# Design review: a minibinder against a Peptococcaceae LpdD-like protein

The starting design is a 64-residue minibinder that lays its first strand alongside a strand of its target, the LpdD-like chaperone-like domain-containing protein from Peptococcaceae. All structures and outcomes here are computed predictions, and none has been checked by experiment.

Target sequence, possibly a single domain of the protein: MAKSSTIQLATGSGRFRISLLLYDTGSGLHGFLVGGDKPHVGGVVLALPRPSLSGHGVGVDCYITPVPGHKDTEVARPLAEKLARVLNQVVVISAGIHLEKLSPDELVQVEEGCDSLAVQALAALRSS

Starting binder sequence: MKKLSRRELLSILRYFDRRLKPDDDTTIHYPYRYKGHTFPIRRSGRSISMEVSDGSYLYLRRRR

Structure prediction before any mutation:
Amino acid sequence: MAKSSTIQLATGSGRFRISLLLYDTGSGLHGFLVGGDKPHVGGVVLALPRPSLSGHGVGVDCYITPVPGHKDTEVARPLAEKLARVLNQVVVISAGIHLEKLSPDELVQVEEGCDSLAVQALAALRSS
Amino acid sequence: MKKLSRRELLSILRYFDRRLKPDDDTTIHYPYRYKGHTFPIRRSGRSISMEVSDGSYLYLRRRR
Repeated sequence: MAKSSTIQLATGSGRFRISLLLYDTGSGLHGFLVGGDKPHVGGVVLALPRPSLSGHGVGVDCYITPVPGHKDTEVARPLAEKLARVLNQVVVISAGIHLEKLSPDELVQVEEGCDSLAVQALAALRSS
Repeated sequence: MKKLSRRELLSILRYFDRRLKPDDDTTIHYPYRYKGHTFPIRRSGRSISMEVSDGSYLYLRRRR
């Protein structure tokens, strides 16, 4: 039987459905964030936890490698950052969400969806 | 860079200043590629910088 090292999450509906597949290595997370009208690869975000610069707790260094012309990593960065900060683990997210032609309200919906995915992922990882 | 003016480079940095919102405990490293060159952009707190040549930087800092 497969172990629970893989977590599959989704949020939203229709063309705004976004999915997050996470593979937990035990020492960090690999993620695939996909969705929208034309799934693809738009870039990668690597989030590295470190000691907080302003006090106690965990800060994060985010390294972004966008595919030129793609802005998918802008949506993926807050997700990767939150997972890395809360788990104190290295996180890498490959993102491919088609975001062109979004109204400002639709962009907020996608951003809220990604935050919801982060919350769901943290709940699943902490209960295992 | 003789092909990009200081004014143009500052315009690029202002664009990223608006898009890479400040975060207290996160540093963002974004390699901006343009015309075959990479201009490293770094957002840390209210400061944002761009390396425009070896050892030369442009900086902006938000008051809020």

Binder residues D25, T27 and H29 pair through backbone hydrogen bonds with target V60, C62 and I64. On one face of this pairing, binder T26 hydrogen-bonds to target E81 and R85, I28 rests against target I64 and R77, and Y30 covers target I64 and P66. On the other, binder T27 hydrogen-bonds to target R50 and H29 lies against target Y63.

From the binder's first helix, Y15 hydrogen-bonds to target K71 and R19 forms a salt bridge with target E74. In the connecting loop, binder D25 hydrogen-bonds to target R50 and S52, while D23 sits near another negative charge, target E81.

## L20→F

Changing binder L20 to phenylalanine is predicted to strengthen binding. The leucine, in the loop after the first helix, has no consistent contact with the target, whereas the phenylalanine reaches target I64. The larger ring plausibly covers more nonpolar surface beside the paired strands. This mutant becomes the running best.

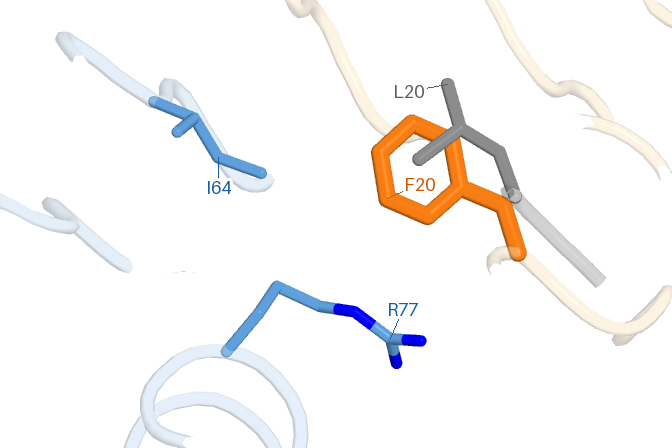
L20→F near target I64 and R77, with the old side chain in gray, the new one in orange and target residues in blue. In every panel, a dashed line is a polar contact in that particular model; a bond that most other predictions lack is treated as absent in the text.

## R19→T and Y30→W

With R19→T in the helix and Y30→W in the strand, predicted affinity falls sharply. Threonine still touches target E74 but loses the arginine's salt bridges to target E74 and E111. Tryptophan meets target I64 and P66 as tyrosine does. Nearby, binder P31 loses contact with target P66, and H29 gains a hydrogen bond to target D61. The lost charge, the bulkier ring or both could be responsible, and neither change is kept.

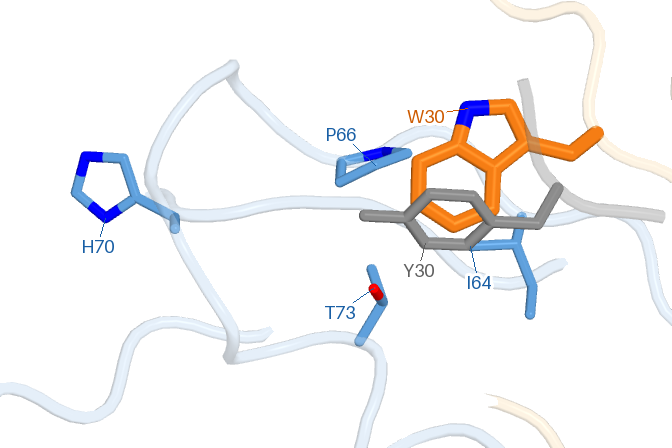
Y30→W beside target I64, P66, H70 and T73.

## P31→T and R33→Q

Predicted affinity rises with P31→T and R33→Q, both farther along the binder strand. Proline leans on target P66 but has no backbone NH to donate. Threonine has one and makes a backbone hydrogen bond with target I64, extending the pairing. Glutamine settles against target P68, which the arginine only grazes.

Binder F20 and I28 lose their contacts with target I64, so the gains appear to outweigh some lost packing. Neither change can be credited alone, and both enter the running best.

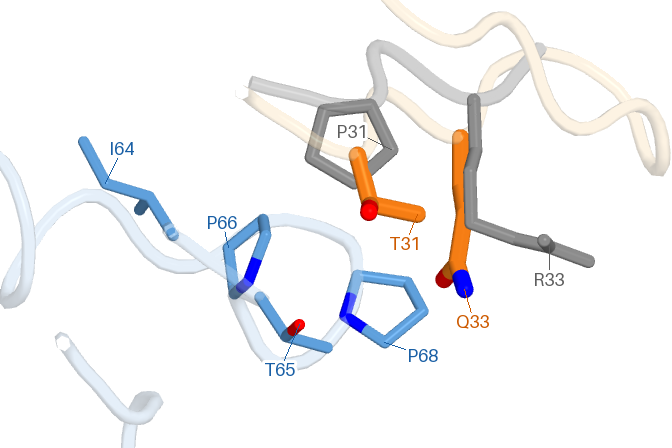
P31→T and R33→Q alongside target I64, T65, P66 and P68.

## T26→V

T26→V, at the start of the binder strand, leaves predicted affinity about the same. Valine resembles threonine in shape and stays against target E81, but lacks the hydroxyl to hydrogen-bond with it. Binder D25 gains a hydrogen bond to the backbone of target S54. Either the threonine's bond is worth little or the loop compensates. The running best keeps T26.

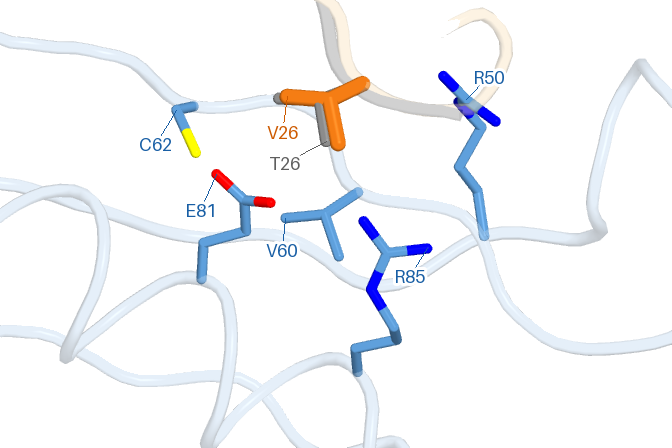
T26→V among target R50, V60, C62, E81 and R85.

## T27→E and T31→I

Together, the strand changes T27→E and T31→I are predicted to weaken binding. Backbone pairing survives at both positions, and binder R19 adds contact with target E74. Glutamate, however, gives up the hydrogen bond to target R50 and lies against the negatively charged target D61. Repulsion is a reasonable explanation, though the isoleucine may contribute. Both changes are dropped.

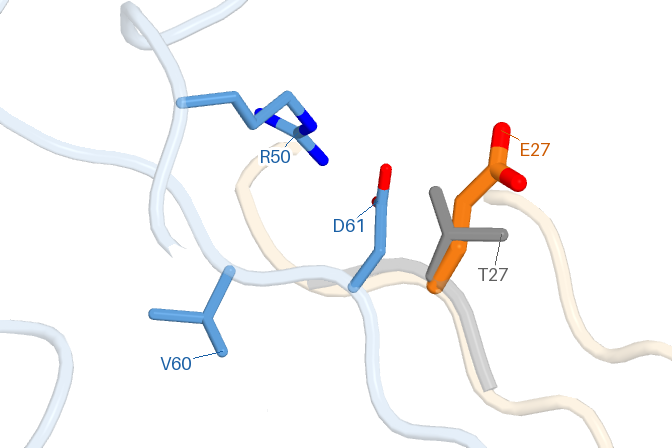
T27→E with target R50, V60 and D61.

## I28→M

Predicted affinity is lower with I28→M in the middle of the binder strand. Methionine keeps the contact with target R77 and also reaches target I64, while binder R19 adds contact with target E74, so the contacts do not explain the loss. One possibility is that β-branched isoleucine supports the strand better than flexible methionine. I28 stays.

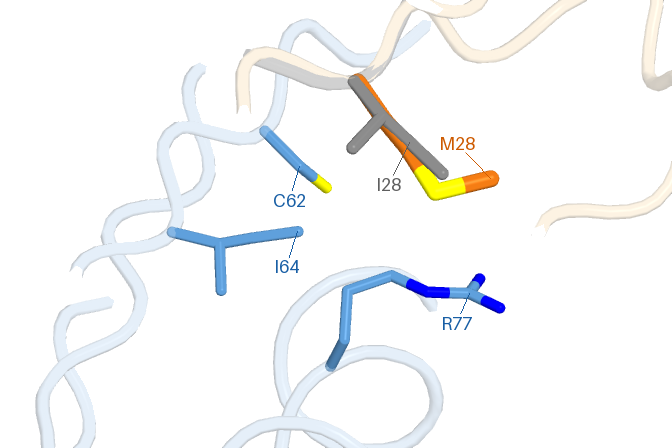
I28→M next to target C62, I64 and R77.

## T27→D and T31→I

The mutant carrying T27→D and T31→I has lower predicted affinity than the running best. Aspartate replaces the hydrogen bond to target R50 with a salt bridge, but also sits near target D61. The strands stay paired, while the backbone of binder D25 loses its bond to target R50.

Both acids at position 27 thus approach an acidic neighbor, which may outweigh any attraction to the arginine. Because both come with T31→I, that change remains a possible cause. The threonines are retained.

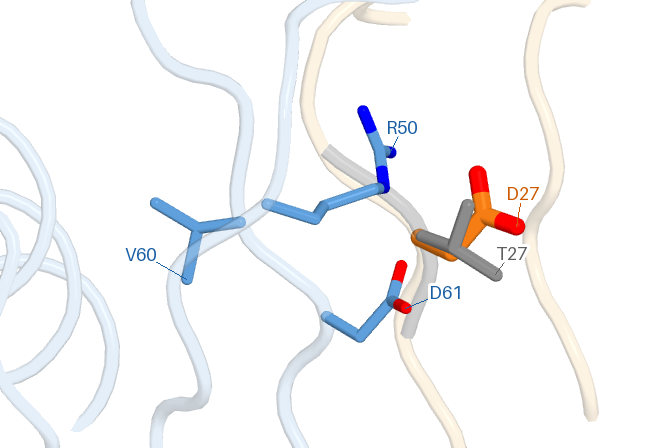
T27→D with target R50, V60 and D61.

## T26→E

Predicted affinity is essentially unchanged by T26→E. Glutamate reaches target C62 and forms a salt bridge with target R77, but trades the hydrogen bond to target E81 for a close approach between negative charges. Elsewhere, binder Y15 gains contact with target E74, and D25 loses its backbone bond to target R50. The gains and costs seem to cancel, and the change is not adopted.

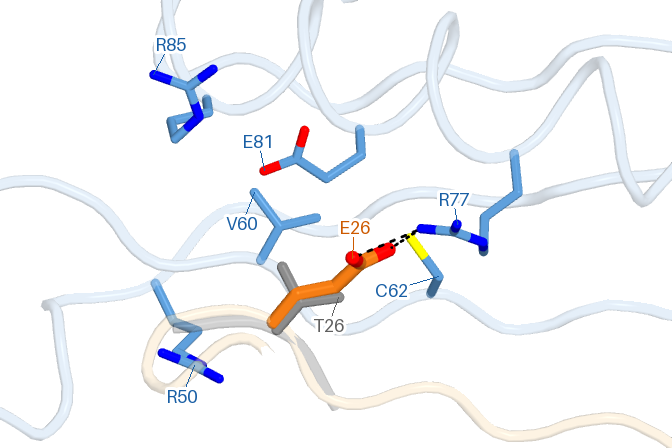
T26→E among target R50, V60, C62, R77, E81 and R85.

## R19→M and Y30→F

Combining R19→M with Y30→F is predicted to impair binding severely. Methionine touches target E74 without the salt bridge. Phenylalanine keeps the ring against target I64 and P66 and lacks only the hydroxyl. The salt bridge is the visible loss, but the hydroxyl may matter in a way the contacts do not reveal. The running best is unchanged.

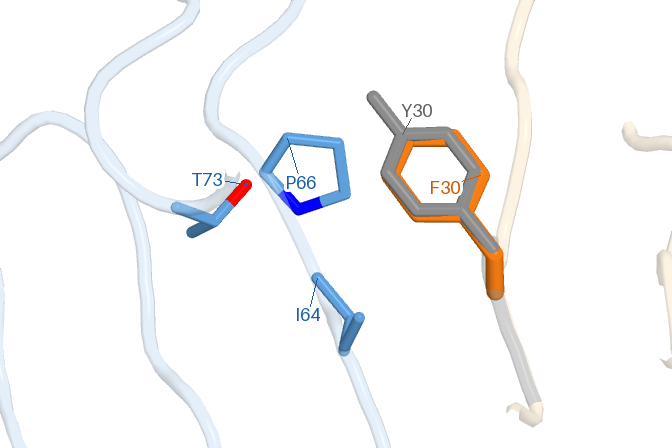
Y30→F beside target I64, P66 and T73.

## T26→W

With T26→W, predicted affinity falls steeply. Tryptophan lies against target V60 and E81, and the hydrogen bond to E81 disappears. Binder T27 switches its hydrogen bond from target R50 to D61, and binder D23 is no longer near target E81. Valine gives up the same E81 bond at no evident cost, so the likelier problem is bulk disturbing the neighboring strand and loop. The mutant is set aside.

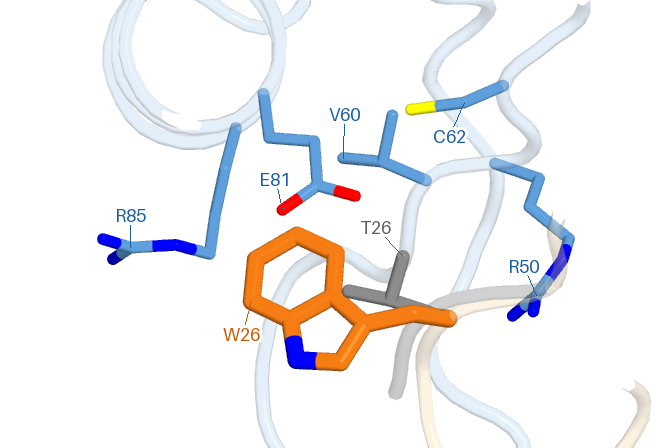
T26→W among target R50, V60, C62, E81 and R85.

## D24→E and T26→V

Pairing the loop change D24→E with T26→V makes no clear difference to predicted affinity. Aspartate only brushes target L53, while the longer glutamate rests on target S54. Valine again touches target E81 without bonding to it. Binder D25 gains hydrogen bonds to the backbone of target L53 and S54, and T27 loses its bond to target R50. The extra loop contact brings no apparent net benefit, so the running best stands.

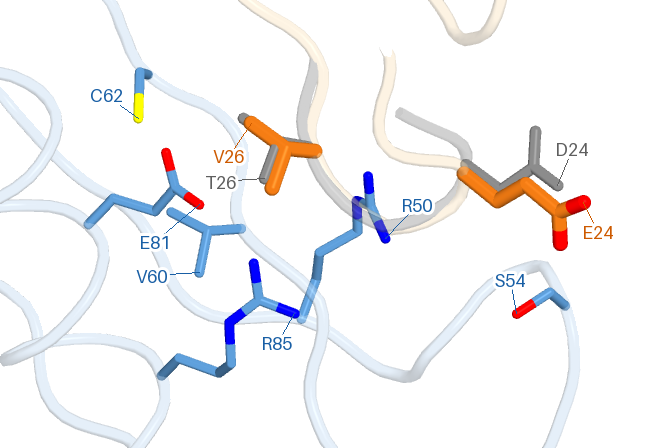
T26→V and D24→E with target R50, S54, V60, C62, E81 and R85.

## R19→G and D25→Q

Predicted affinity is far lower with R19→G and D25→Q. Glycine removes the salt bridge to target E74, offers no contact in its place and may destabilize the helix. Glutamine preserves the backbone bonds at position 25 but loses the aspartate's hydrogen bonds to target S52 and S54.

Other contacts shift too. Binder Y15, F16 and I28 gain packing, while T27, Y30 and Q33 lose their respective contacts with target R50, P66 and P68. The damage cannot be assigned to either change, and both are discarded.

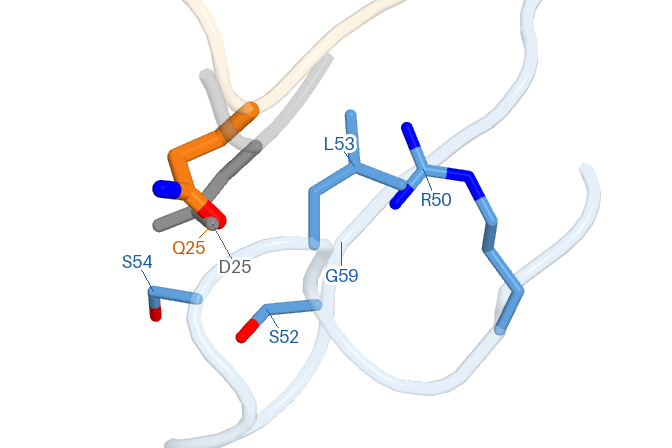
D25→Q near target R50, S52, L53, S54 and G59.

## F20→L

The reversion F20→L is predicted to weaken binding. Neither residue holds a lasting contact with the target in this background, so contacts offer no explanation. Phenylalanine is preferred even when it does not reach target I64, which suggests that it also helps shape the binder's own loop or core. F20 remains.

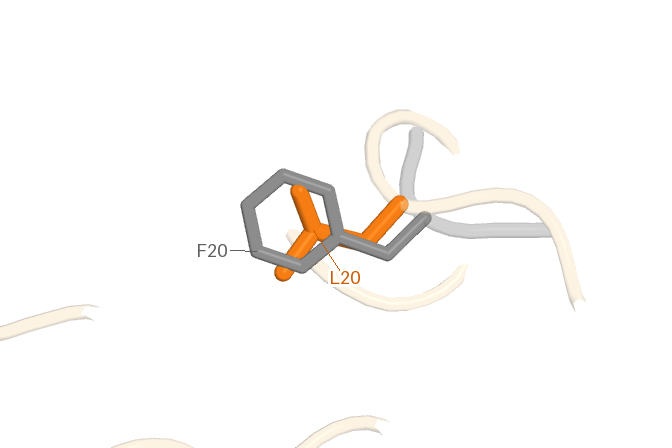
F20→L, with no target residue near enough to be drawn.

## D24→E and Q33→F

Introducing D24→E with Q33→F is predicted to improve binding. Where glutamine touches only target P68, phenylalanine spreads across target T65, P66 and P68, a proline-rich surface well suited to an aromatic ring. E24 merely skims target L53 and S54. The contacts and the earlier neutral mutant containing D24→E point toward F33, though it is not tested alone. Both changes join the running best.

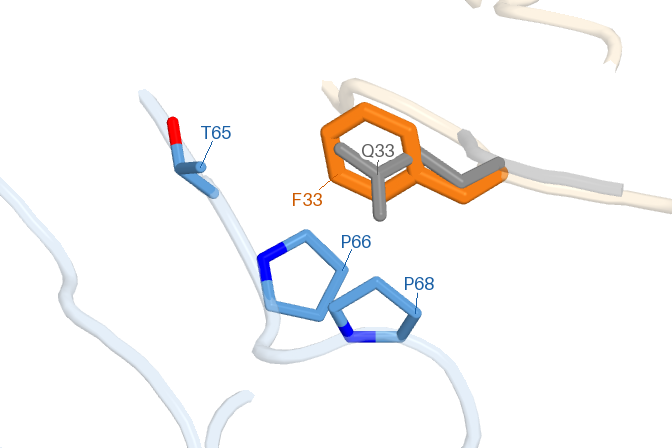
Q33→F beside target T65, P66 and P68.

## R19→I and E24→D

Predicted affinity holds roughly level with R19→I and E24→D. Isoleucine keeps contact with target E74 without a salt bridge, and either acid at position 24 only brushes target L53 and S54. Unless the changes offset each other, the salt bridge is dispensable here. That cautions against blaming the earlier large losses on R19 alone. Neither change is carried forward.

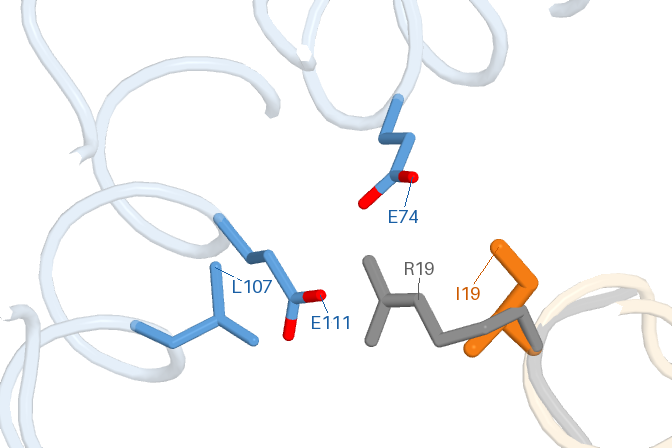
R19→I with target E74, L107 and E111.

## I28→A

Trimming the strand with I28→A is predicted to weaken binding greatly. Alanine loses the contact with target R77 and scarcely reaches target C62 and I64. Binder T27 shifts its hydrogen bond from target R50 to D61, and binder H29 loses its own bond to D61. Taken with the methionine result, this suggests that the site needs isoleucine's shape as well as its volume. I28 is kept.

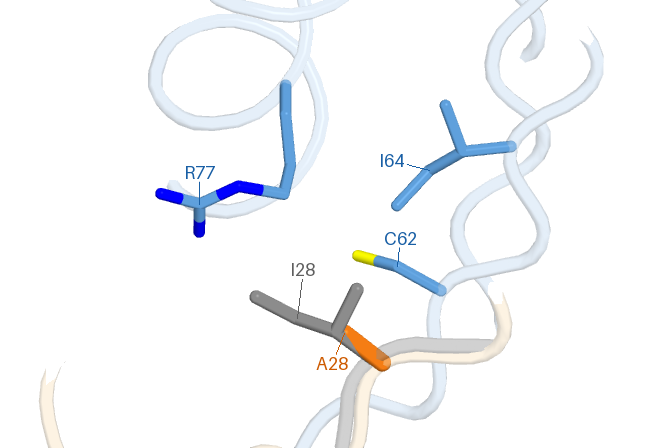
I28→A next to target C62, I64 and R77.

## R19→L and Y30→D

With R19→L and Y30→D, predicted affinity falls. Leucine touches target E74 without the salt bridge, and aspartate retains contact with target I64 but not P66. Binder T31 loses its backbone bond to target I64, while T27 and H29 lose their bonds to target R50 and D61.

Binder F20 and I28 regain target I64, and D25 bonds to the backbone of target S54, apparently without making up the difference. Since isoleucine seems tolerated at position 19, the missing ring is the likelier cause, although it is not isolated. Neither change is kept.

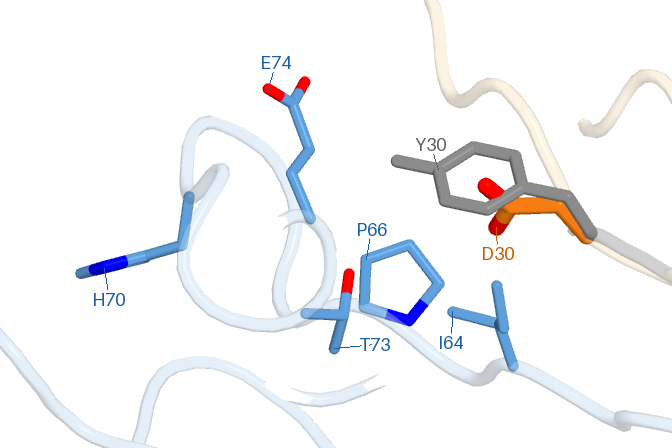
Y30→D beside target I64, P66, H70, T73 and E74.

## The final design: L20→F, D24→E, P31→T and R33→F

The best design overall combines L20→F, D24→E, P31→T and R33→F, the last reached by way of glutamine. Its predicted affinity is far higher than that of the starting design, and its interface is modelled with confidence.

Final binder sequence: MKKLSRRELLSILRYFDRRFKPDEDTTIHYTYFYKGHTFPIRRSGRSISMEVSDGSYLYLRRRR

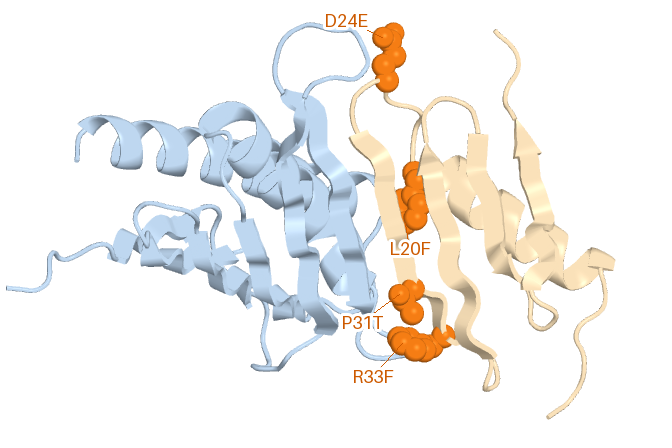
The final complex, with the target in pale blue, the binder in pale orange and side chains that differ from the start as orange spheres.

## What this target wants from a binder

The predictions favor backbone pairing with target V60, C62 and I64, carried by binder positions 25, 27, 29 and 31. The better designs have threonine in place of proline at 31 and an aromatic ring at 33 over target T65, P66 and P68. Single changes give the firmest support for isoleucine at 28, against target R77, and phenylalanine at 20, whose benefit may be indirect.

Paired changes argue more tentatively for keeping binder D25 by the target's serine-bearing loop, neutral T27 near target R50 and D61, and Y30 over target I64 and P66. Position 19 appears to accept arginine or isoleucine against target E74, position 24 takes either acid, and position 26 takes threonine, valine or glutamate.

The predictions disfavor tryptophan at 26, alanine or methionine at 28, and an acid at 27 combined with isoleucine at 31. They also disfavor every tested mutant that replaces R19 together with D25 or Y30.